# Side-chain requirements for a nanobody against ribosomal protein bS6

A binding site that mixes exposed hydrocarbon, charged side chains and free backbone groups poses a chemical problem: a binder must cover the nonpolar surface without stranding polar groups away from water. Such a site spans the strands and adjoining loops of small ribosomal subunit protein bS6 from Caldilineaceae, the target of this nanobody (VHH) series.

Target sequence: MEGAEAREYELVYILQPELNDDSINSFDTRLCDAIAAQGGADIVTEAWGKRNLAYPIKRYFEGYYILHRFQMPSNGTEEVERVLRFSEDVVRYLLMRSED

Starting nanobody: ELQLVESGGGLVQAGGSLTVSCAASGFTSSIKQMGWSRQAPGKERELVAMIIYEDIPLAADTVEGRFTISRDNAKNTLYLQMNSLKPEDTAMYYCVAATRPRALFSNEVFWYWGQGTQVTVSG

Predicted starting complex, target first:
């Protein structure tokens, strides 16, 4: 597997609703560091705060929504997803290439 | 020609439940976002619930967790289950869809709209 040109990605993830601001910020910092370690750049972040889910996930009816847009070589997606999957606080995520 | 047809509206007493449905036809494989909007008499239209990128659920604070979306992908049908209905929920309910991802912070979205189904909550 070979990393080629950087591509633009959008990441939306939902954190469980009982986290405090420090825990949210700490996780997001670790995630952004992972993106940067994979060659990610130009990270734009929008935090939407706590929102209701249109359907429950893992018995949660709300969660904290965070969106990142960034550029990264396509071979970095596996590590970024690993960070998200291994967190018990992440209720749902979706990582997409912006043009797909 | 993406087309959206809503059904299941009607009159229900406050505290009751109702399910409305939306059947999609045409270029359904190009749908990237789908959900429900409503408009009460004399009010601005309001997004009620949506599935973003086919996988991210989002609902409006105004429905206070009382409404749930579900899908039957085999039938290209989206459902809105409405529970604990209040008179303030009285509105025309529209199925909405977009063939481009709505960037969560973008101010441009191209929406297809159905004709709507009326939900009236009395009491």
């Amino acid at each position: 597997m070979e990393g080629a040109e950087a591509r633009e990605y959008e990441l939306v993830y939902i954190l469980q609703p009982e986290l405090n601001d420090d825990s949210i910020n700490s996780f997001d910092t670790r995630l952004c560091d992972a993106i940067a370690a994979q060659g990610g750049a130009d990270i734009v972040t929008e935090a939407w705060g706590k929102r209701n889910l249109a359907y429950p996930i893992k018995r949660y009816f709300e969660g904290y929504y965070i969106l990142h847009r960034f550029q990264m070589p396509s071979n970095g997606t596996e590590e970024v997803e690993r960070v998200l999957r291994f967190s018990e606080d992440v209720v749902r995520y979706l990582l997409m290439r912006s043009e797909d | 020609e993406l087309q959206l047809v809503e059904s299941g509206g009607g009159l229900v007493q406050a505290g009751g439940s109702l399910t409305v449905s939306c059947a999609a036809s045409g270029f359904t494989s190009s749908i990237k976002q789908m959900g429900w909007s409503r408009q009460a008499p004399g009010k601005e239209r309001e997004l009620v619930a949506m599935i973003i990128y086919e996988d991210i659920p989002l609902a409006a604070d105004t429905v206070e967790g009382r409404f749930t979306i579900s899908r039957d992908n085999a039938k290209n049908t989206l459902y809105l289950q409405m529970n604990s209905l209040k008179p303030e929920d009285t509105a025309m309910y529209y199925c909405v869809a977009a063939t481009r991802p709505r960037a969560l912070f973008s101010n441009e979205v191209f929406w297809y709209w159905g004709q709507g189904t009326q939900v009236t909550v009395s009491g």

All structures were modeled, and the effects on binding are computed estimates that have not been tested experimentally. Residues are numbered sequentially along each chain, without an antibody numbering scheme. Each variant was made from and compared with the current lead, initially the starting nanobody, and all mutations were in the binder.

## CDR3 and the target's strands

The Phe105→Trp variant was predicted to bind more avidly than the starting nanobody and became the current lead. In CDR3, the third complementarity-determining region, phenylalanine had rested against target Trp48, whereas the larger indole only grazed target Trp48 and Arg51. Binder Leu58 replaced Leu104 against target Trp48, while target Arg51 gained a backbone hydrogen bond from binder Ala59 and a salt bridge with binder Asp61. The benefit may therefore have come from this wider adjustment.

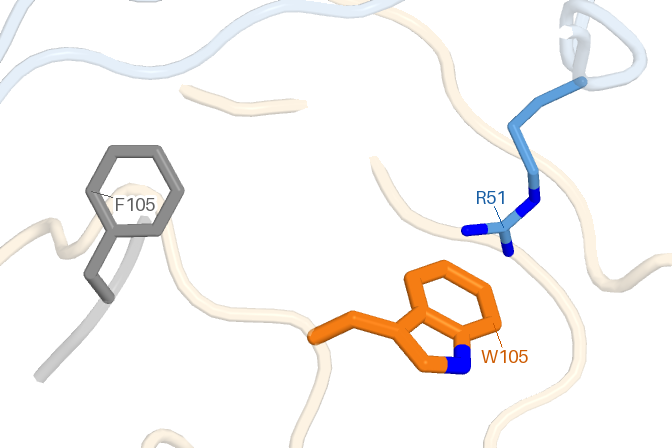
Phe105→Trp near target Arg51, with the old binder laid onto the new pose, the old side chain gray, the new one orange and the target blue. In every panel, a dashed line is a polar contact in that particular model; some don't hold up in repeat predictions, and the text doesn't count them.

Trp111→Lys made for an essentially unchanged binder in the models and was not kept. Neither side chain at this CDR3 position touched the target consistently, which may explain why exchanging an aromatic ring for a charge mattered little, despite some reshuffled CDR2 contacts.

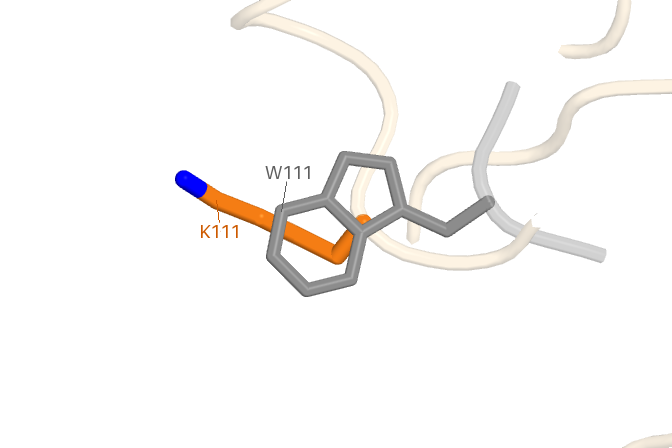
Trp111→Lys, with no target residue close enough to be drawn.

## CDR2 along the target's loop

With Ile51→Val, the complex was expected to form more readily, and the mutation was carried forward. This CDR2 residue still lay against target Tyr55 after losing one carbon, while binder Pro57 gained contact with target Leu53 and binder Ala103 with target Glu10. The smaller branched side chain may have let the surfaces settle together.

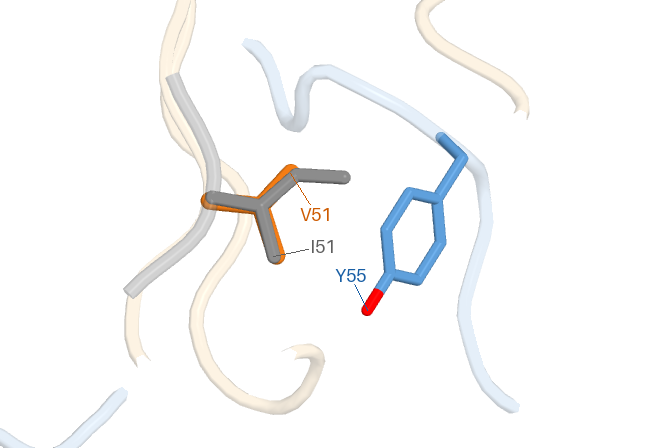
Ile51→Val beside target Tyr55.

Our calculations indicated that Pro57→Ala disfavored complex formation, so the lead stood. The CDR2 proline had nestled among target loop residues Leu53, Ala54, Tyr55 and Ile57. Alanine kept only the backbone hydrogen bond to target Tyr65, suggesting that the ring contributed nonpolar packing and perhaps useful rigidity.

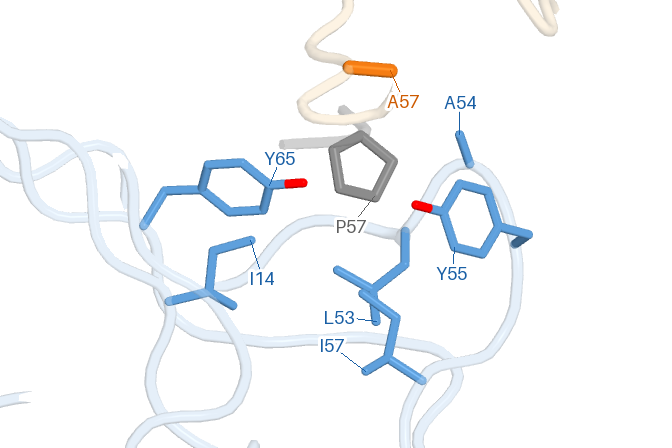
Pro57→Ala among target Leu53, Ala54, Tyr55, Ile57 and Tyr65.

When Ala59→Tyr was introduced, the predicted complex was much weaker, and the variant was dropped. This CDR2 alanine had fitted against target Asn52 and Ala54, with a main-chain hydrogen bond to Asn52. The variant could not be placed reliably, plausibly because so close a backbone approach left no room for a ring.

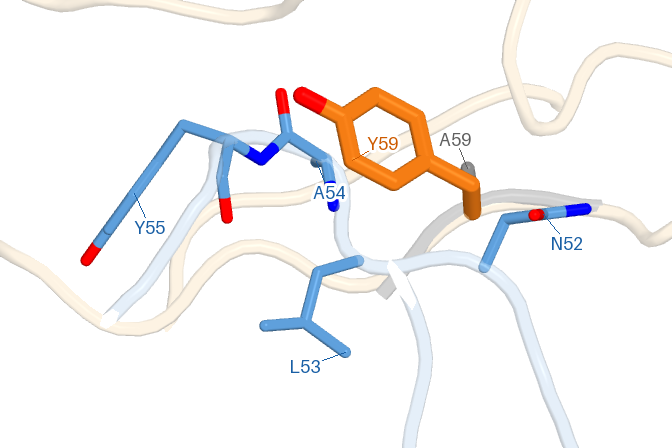
Ala59→Tyr laid onto the earlier pose, near target Asn52, Leu53, Ala54 and Tyr55.

## CDR3 near target Glu10, and the neighboring CDR2 surface

The Ala103→Arg variant was predicted to bind less avidly than the current lead and was set aside. The CDR3 alanine had touched target Glu10 and Val12, with a backbone hydrogen bond to Glu10. Arginine formed salt bridges with target Glu8 and Glu10 and a hydrogen bond to Ser98, but approached the target's positively charged Arg69. Binder Ala59 also lost its main-chain bond to target Asn52. Repulsion and a disturbed fit apparently outweighed the new ion pairs.

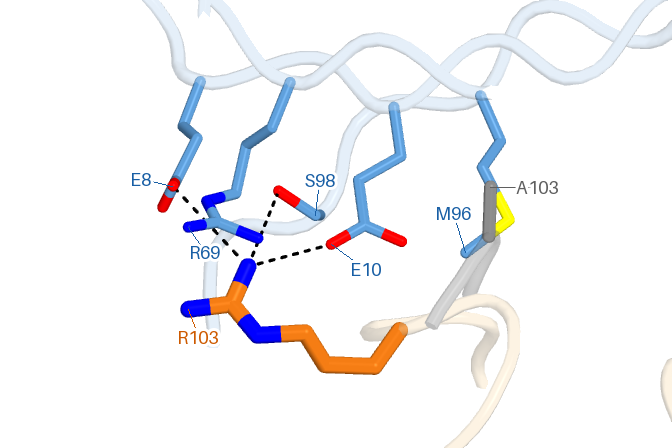
Ala103→Arg near target Glu8, Glu10, Arg69 and Ser98, with the old binder laid onto the new pose.

Ala59→Phe made for a far worse predicted binder and was discarded. No dependable binding geometry replaced alanine's close fit against target Asn52 and Ala54. Because phenylalanine lacks tyrosine's hydroxyl, aromatic bulk was the likely problem in both variants.

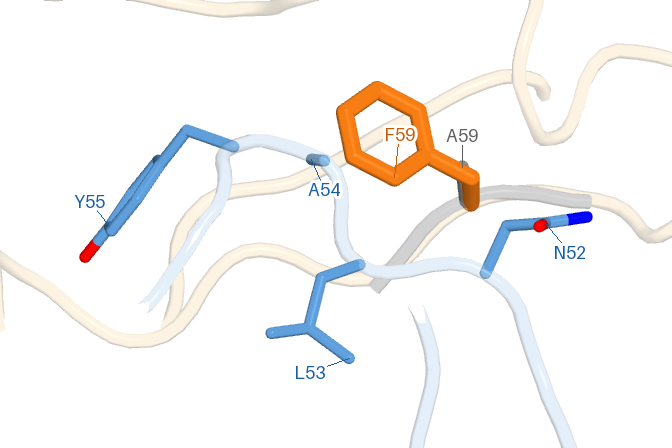
Ala59→Phe laid onto the earlier pose, near target Asn52, Leu53, Ala54 and Tyr55.

With Ile56→Val and Leu58→His together, the complex was expected to form far less readily, and neither was retained. In CDR2, Ile56 had covered target Val12, Ile14, Arg92, Tyr93 and Leu94, while binder Leu58 met target Trp48, Arg51 and Tyr65. The variant's placement was uncertain. Shortening one side chain and making the other more polar may have eroded hydrophobic packing, but their effects could not be separated.

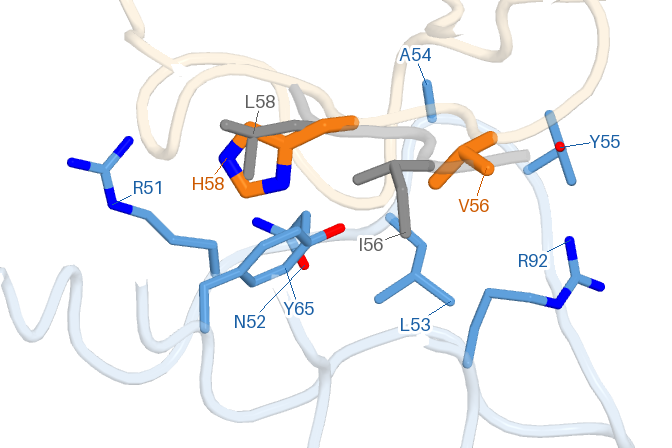
Ile56→Val and Leu58→His laid onto the earlier pose, near target Arg51, Tyr55, Tyr65 and Arg92.

Our calculations indicated that Ala103→Asn disfavored binding, leaving the lead unchanged. Asparagine reached target Trp48 and Leu67 but gave up alanine's contacts with target Glu10 and Val12, and binder Arg102 lost its salt bridge to that glutamate. As with arginine, a larger polar group seemed to suit this position poorly.

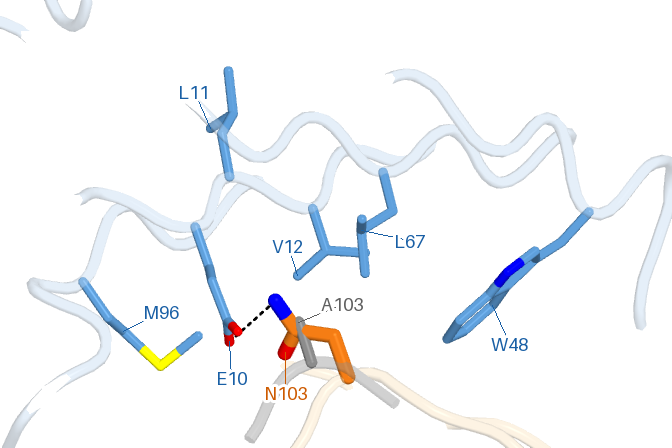
Ala103→Asn among target Glu10, Val12, Trp48 and Leu67.

## The surfaces around target Met96 and Trp48

When Pro101→Ser was introduced, the modeled complex was much weaker, and proline was retained. It had leaned on target Met96, whereas the serine variant had no trustworthy pose. A flexible, polar residue may have both removed that nonpolar contact and loosened CDR3.

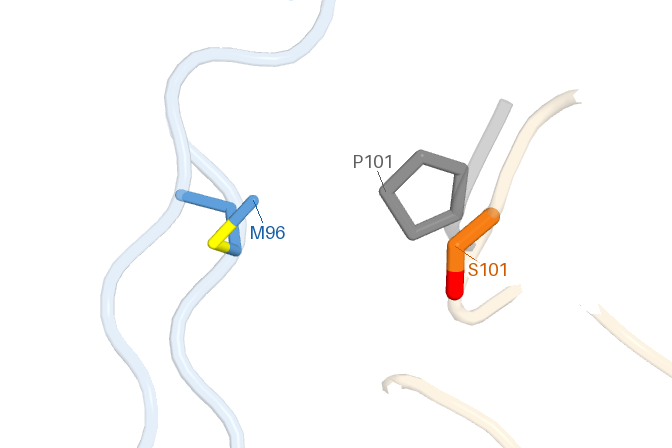
Pro101→Ser beside target Met96.

The Tyr53→Glu variant was predicted to bind more avidly and became the current lead. The CDR2 tyrosine had contacted target Leu94 and Met96. Glutamate kept only the former contact, and binder Ala103 lost its packing against target Glu10. These losses did not explain the improvement, although they suggested that the ring was dispensable.

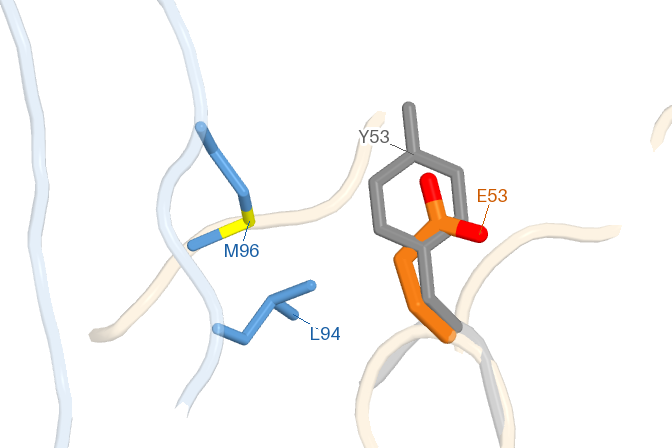
Tyr53→Glu beside target Leu94 and Met96.

The reversion Trp105→Phe made for a far worse binder in the calculations and was not adopted. Tryptophan had only brushed target Trp48, yet with phenylalanine the nanobody had no well-defined position. So light a contact could not readily account for the loss, and the indole may instead have supported the shape of CDR3.

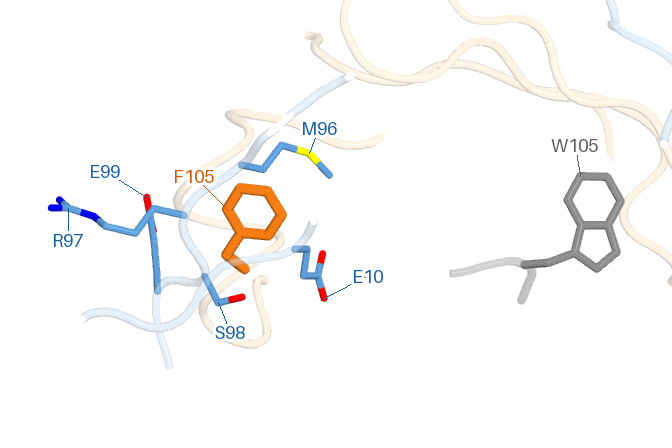
Trp105→Phe laid onto the earlier pose, with target Glu10, Met96, Arg97, Ser98 and Glu99.

With Pro57→Ala and Trp105→Phe combined, the complex was expected to form less readily, and the lead stood. Binder Ala57 kept the backbone bond to target Tyr65 but, of proline's loop partners, touched only Ala54. Binder Phe105 rested on target Trp48. Why the pair cost less than Trp105→Phe alone was unclear from the contacts.

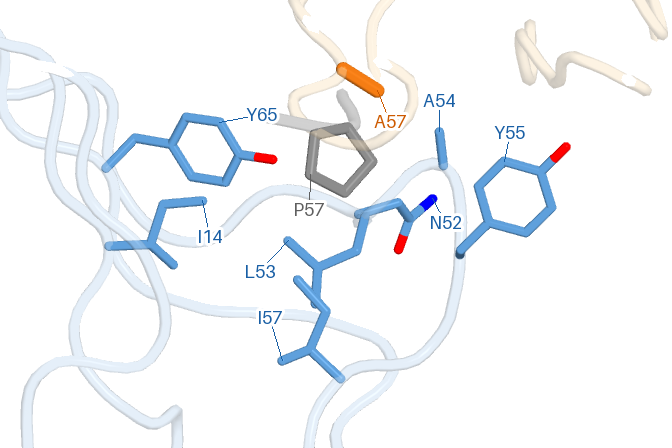
Pro57→Ala in the double variant, near target Leu53, Ala54, Tyr55, Ile57 and Tyr65.

Our calculations indicated that Trp105→Phe with Val109→Ala strongly disfavored complex formation, and both were dropped. Binder Phe105 skimmed target Trp48 and Arg51, while CDR3 position 109 made no lasting contact before or after. The outcome resembled that of Trp105→Phe alone, so no separate cost could be assigned to Val109→Ala.

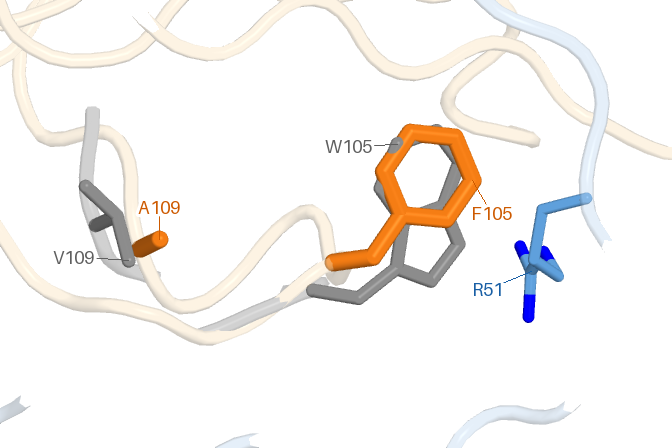
Trp105→Phe and Val109→Ala, with target Arg51.

## CDR2 across the target's loop and strands

When Pro57→Ala was introduced alone into this lead, the predicted complex was much weaker, and the mutation was again rejected. Alanine kept the backbone bond to target Tyr65 and contact with Ala54 but released target Leu53, Tyr55 and Ile57. The nanobody shifted, separating binder Val51 from target Tyr55 and binder Ile52 from target Leu94. Proline thus appeared to help position its CDR2 neighbors.

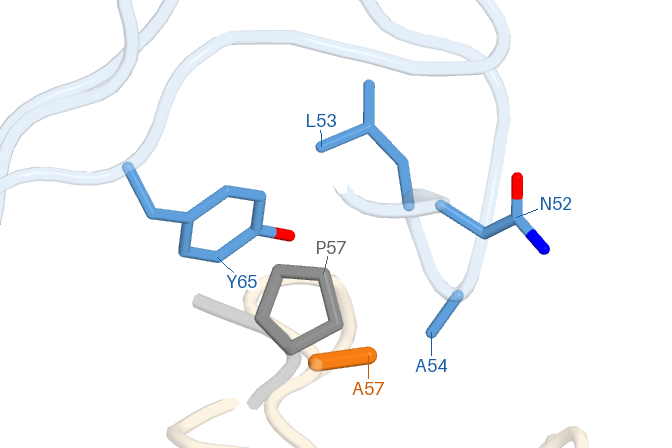
Pro57→Ala near target Asn52, Leu53, Ala54 and Tyr65, with the old binder laid onto the new pose.

The Ile52→Phe variant was predicted to bind far less avidly and was not kept. The CDR2 isoleucine had lain across target Leu94 and Met96. Phenylalanine met target Val12 and Leu94 instead, and binder Glu53 lost contact with that leucine. A broad, flat ring may fit these strands less well than a branched chain, though the contact changes were modest for so large an effect.

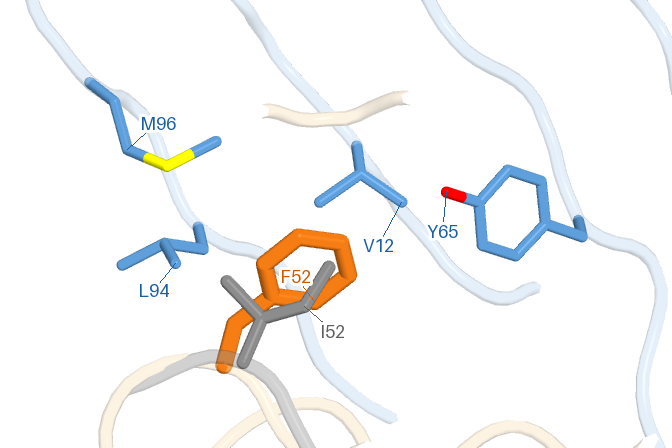
Ile52→Phe among target Val12, Tyr65, Leu94 and Met96.

Pro57→Met made for a far worse modeled binder, leaving the lead in place. Methionine preserved the backbone bond to target Tyr65 but touched only Ala54 in the target loop, and binder Val51 and Glu54 lost their contacts with target Tyr55. Hydrophobicity alone seemed unable to replace proline's compact ring.

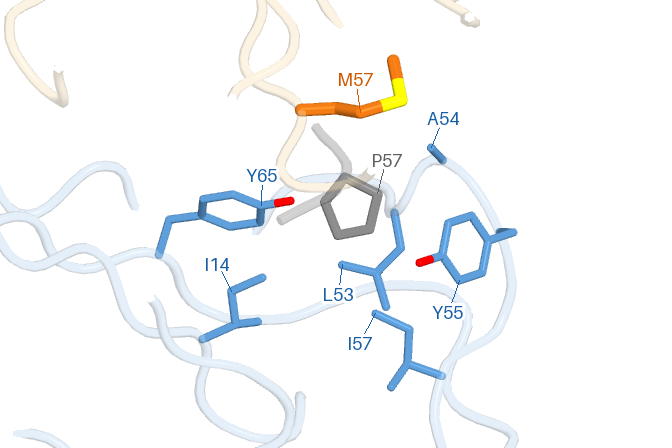
Pro57→Met among target Leu53, Ala54, Tyr55, Ile57 and Tyr65.

With Asp55→Glu and Leu58→Met together, the complex was expected to form more readily, and this variant became the current lead. Binder Glu55 kept the backbone hydrogen bond to target Arg92 and added a salt bridge to it, plausibly through its longer reach. Binder Met58 preserved leucine's packing against target Trp48 and Tyr65, while binder Trp105 settled more fully onto target Trp48. Neither CDR2 mutation was examined alone, so the credit belonged to the pair.

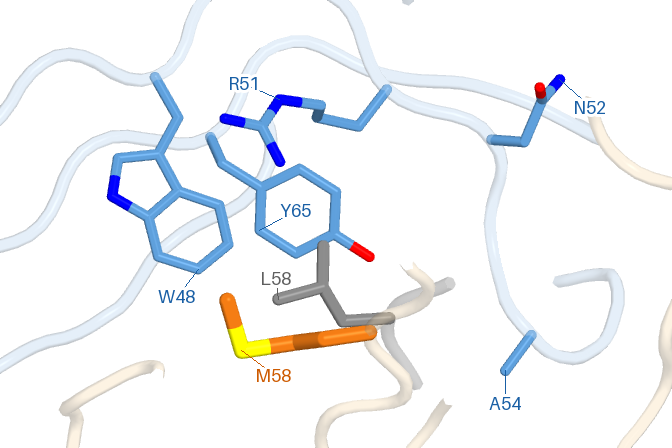
Leu58→Met near target Trp48, Arg51 and Tyr65.

When Pro57→Leu was introduced, the computed complex was much weaker, and the variant was discarded. Proline's fit against target Leu53, Ala54, Tyr55 and Ile57 gave way to an uncertain placement. Like alanine and methionine, leucine probably lacked the necessary shape and backbone constraint.

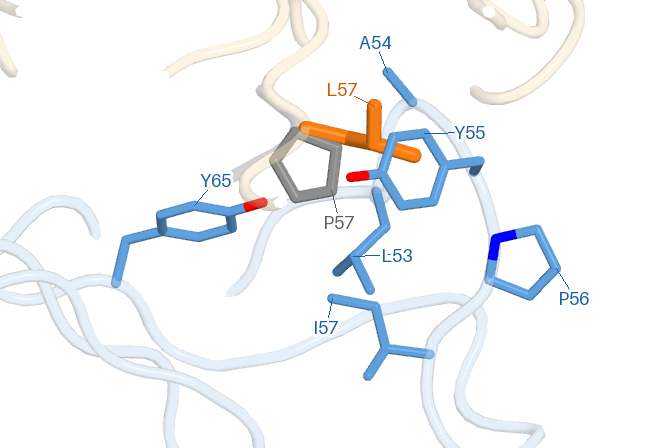
Pro57→Leu laid onto the earlier pose, near target Leu53, Ala54, Tyr55, Ile57 and Tyr65.

## The interface as a whole

The best design carried Ile51→Val, Tyr53→Glu, Asp55→Glu, Leu58→Met and Phe105→Trp. It was predicted to bind far better than the starting nanobody, and its interface was modeled with confidence.

Final nanobody: ELQLVESGGGLVQAGGSLTVSCAASGFTSSIKQMGWSRQAPGKERELVAMVIEEEIPMAADTVEGRFTISRDNAKNTLYLQMNSLKPEDTAMYYCVAATRPRALWSNEVFWYWGQGTQVTVSG

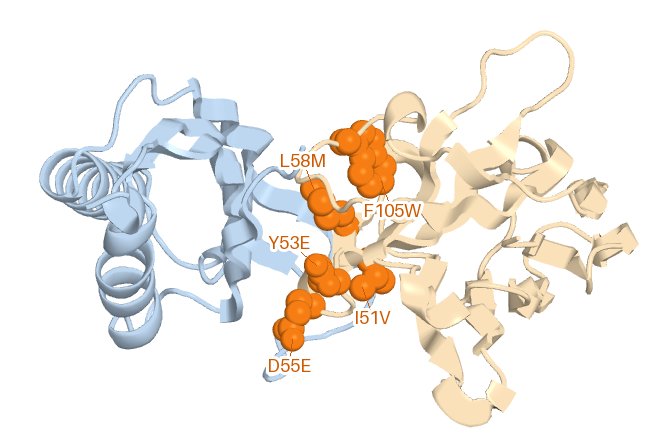
The final complex, with the target pale blue, the binder pale orange and the side chains that differ from the start as orange spheres.

The predictions favored an interface carried mainly by closely fitting nonpolar CDR2 residues. Binder Pro57 lay against the target loop from Leu53 to Ile57, accompanied by binder Val51 on target Tyr55 and a small Ala59 on target Ala54. On the strands, binder Ile52 and Ile56 covered the patch around target Val12, Leu94 and Met96, and binder Met58 met target Trp48 and Tyr65. In CDR3, the preferred residues were a rigid Pro101, a small Ala103 and a large aromatic Trp105.

Complementary charges accompanied this packing, with binder Glu55, Asp61 and Arg102 pairing with target Arg92, Arg51 and Glu10, respectively. The binder's framework added a main-chain hydrogen bond from Ile69 to target Ala54, and glutamate was favored over tyrosine at binder position 53.

In the binder, the predictions argued against replacing Pro57 or Pro101, placing aromatic rings at 52 or 59, putting larger polar residues at 103, returning to phenylalanine at 105, or combining a shorter residue at 56 with histidine at 58. They appeared to favor added salt bridges only where the surrounding fit was preserved.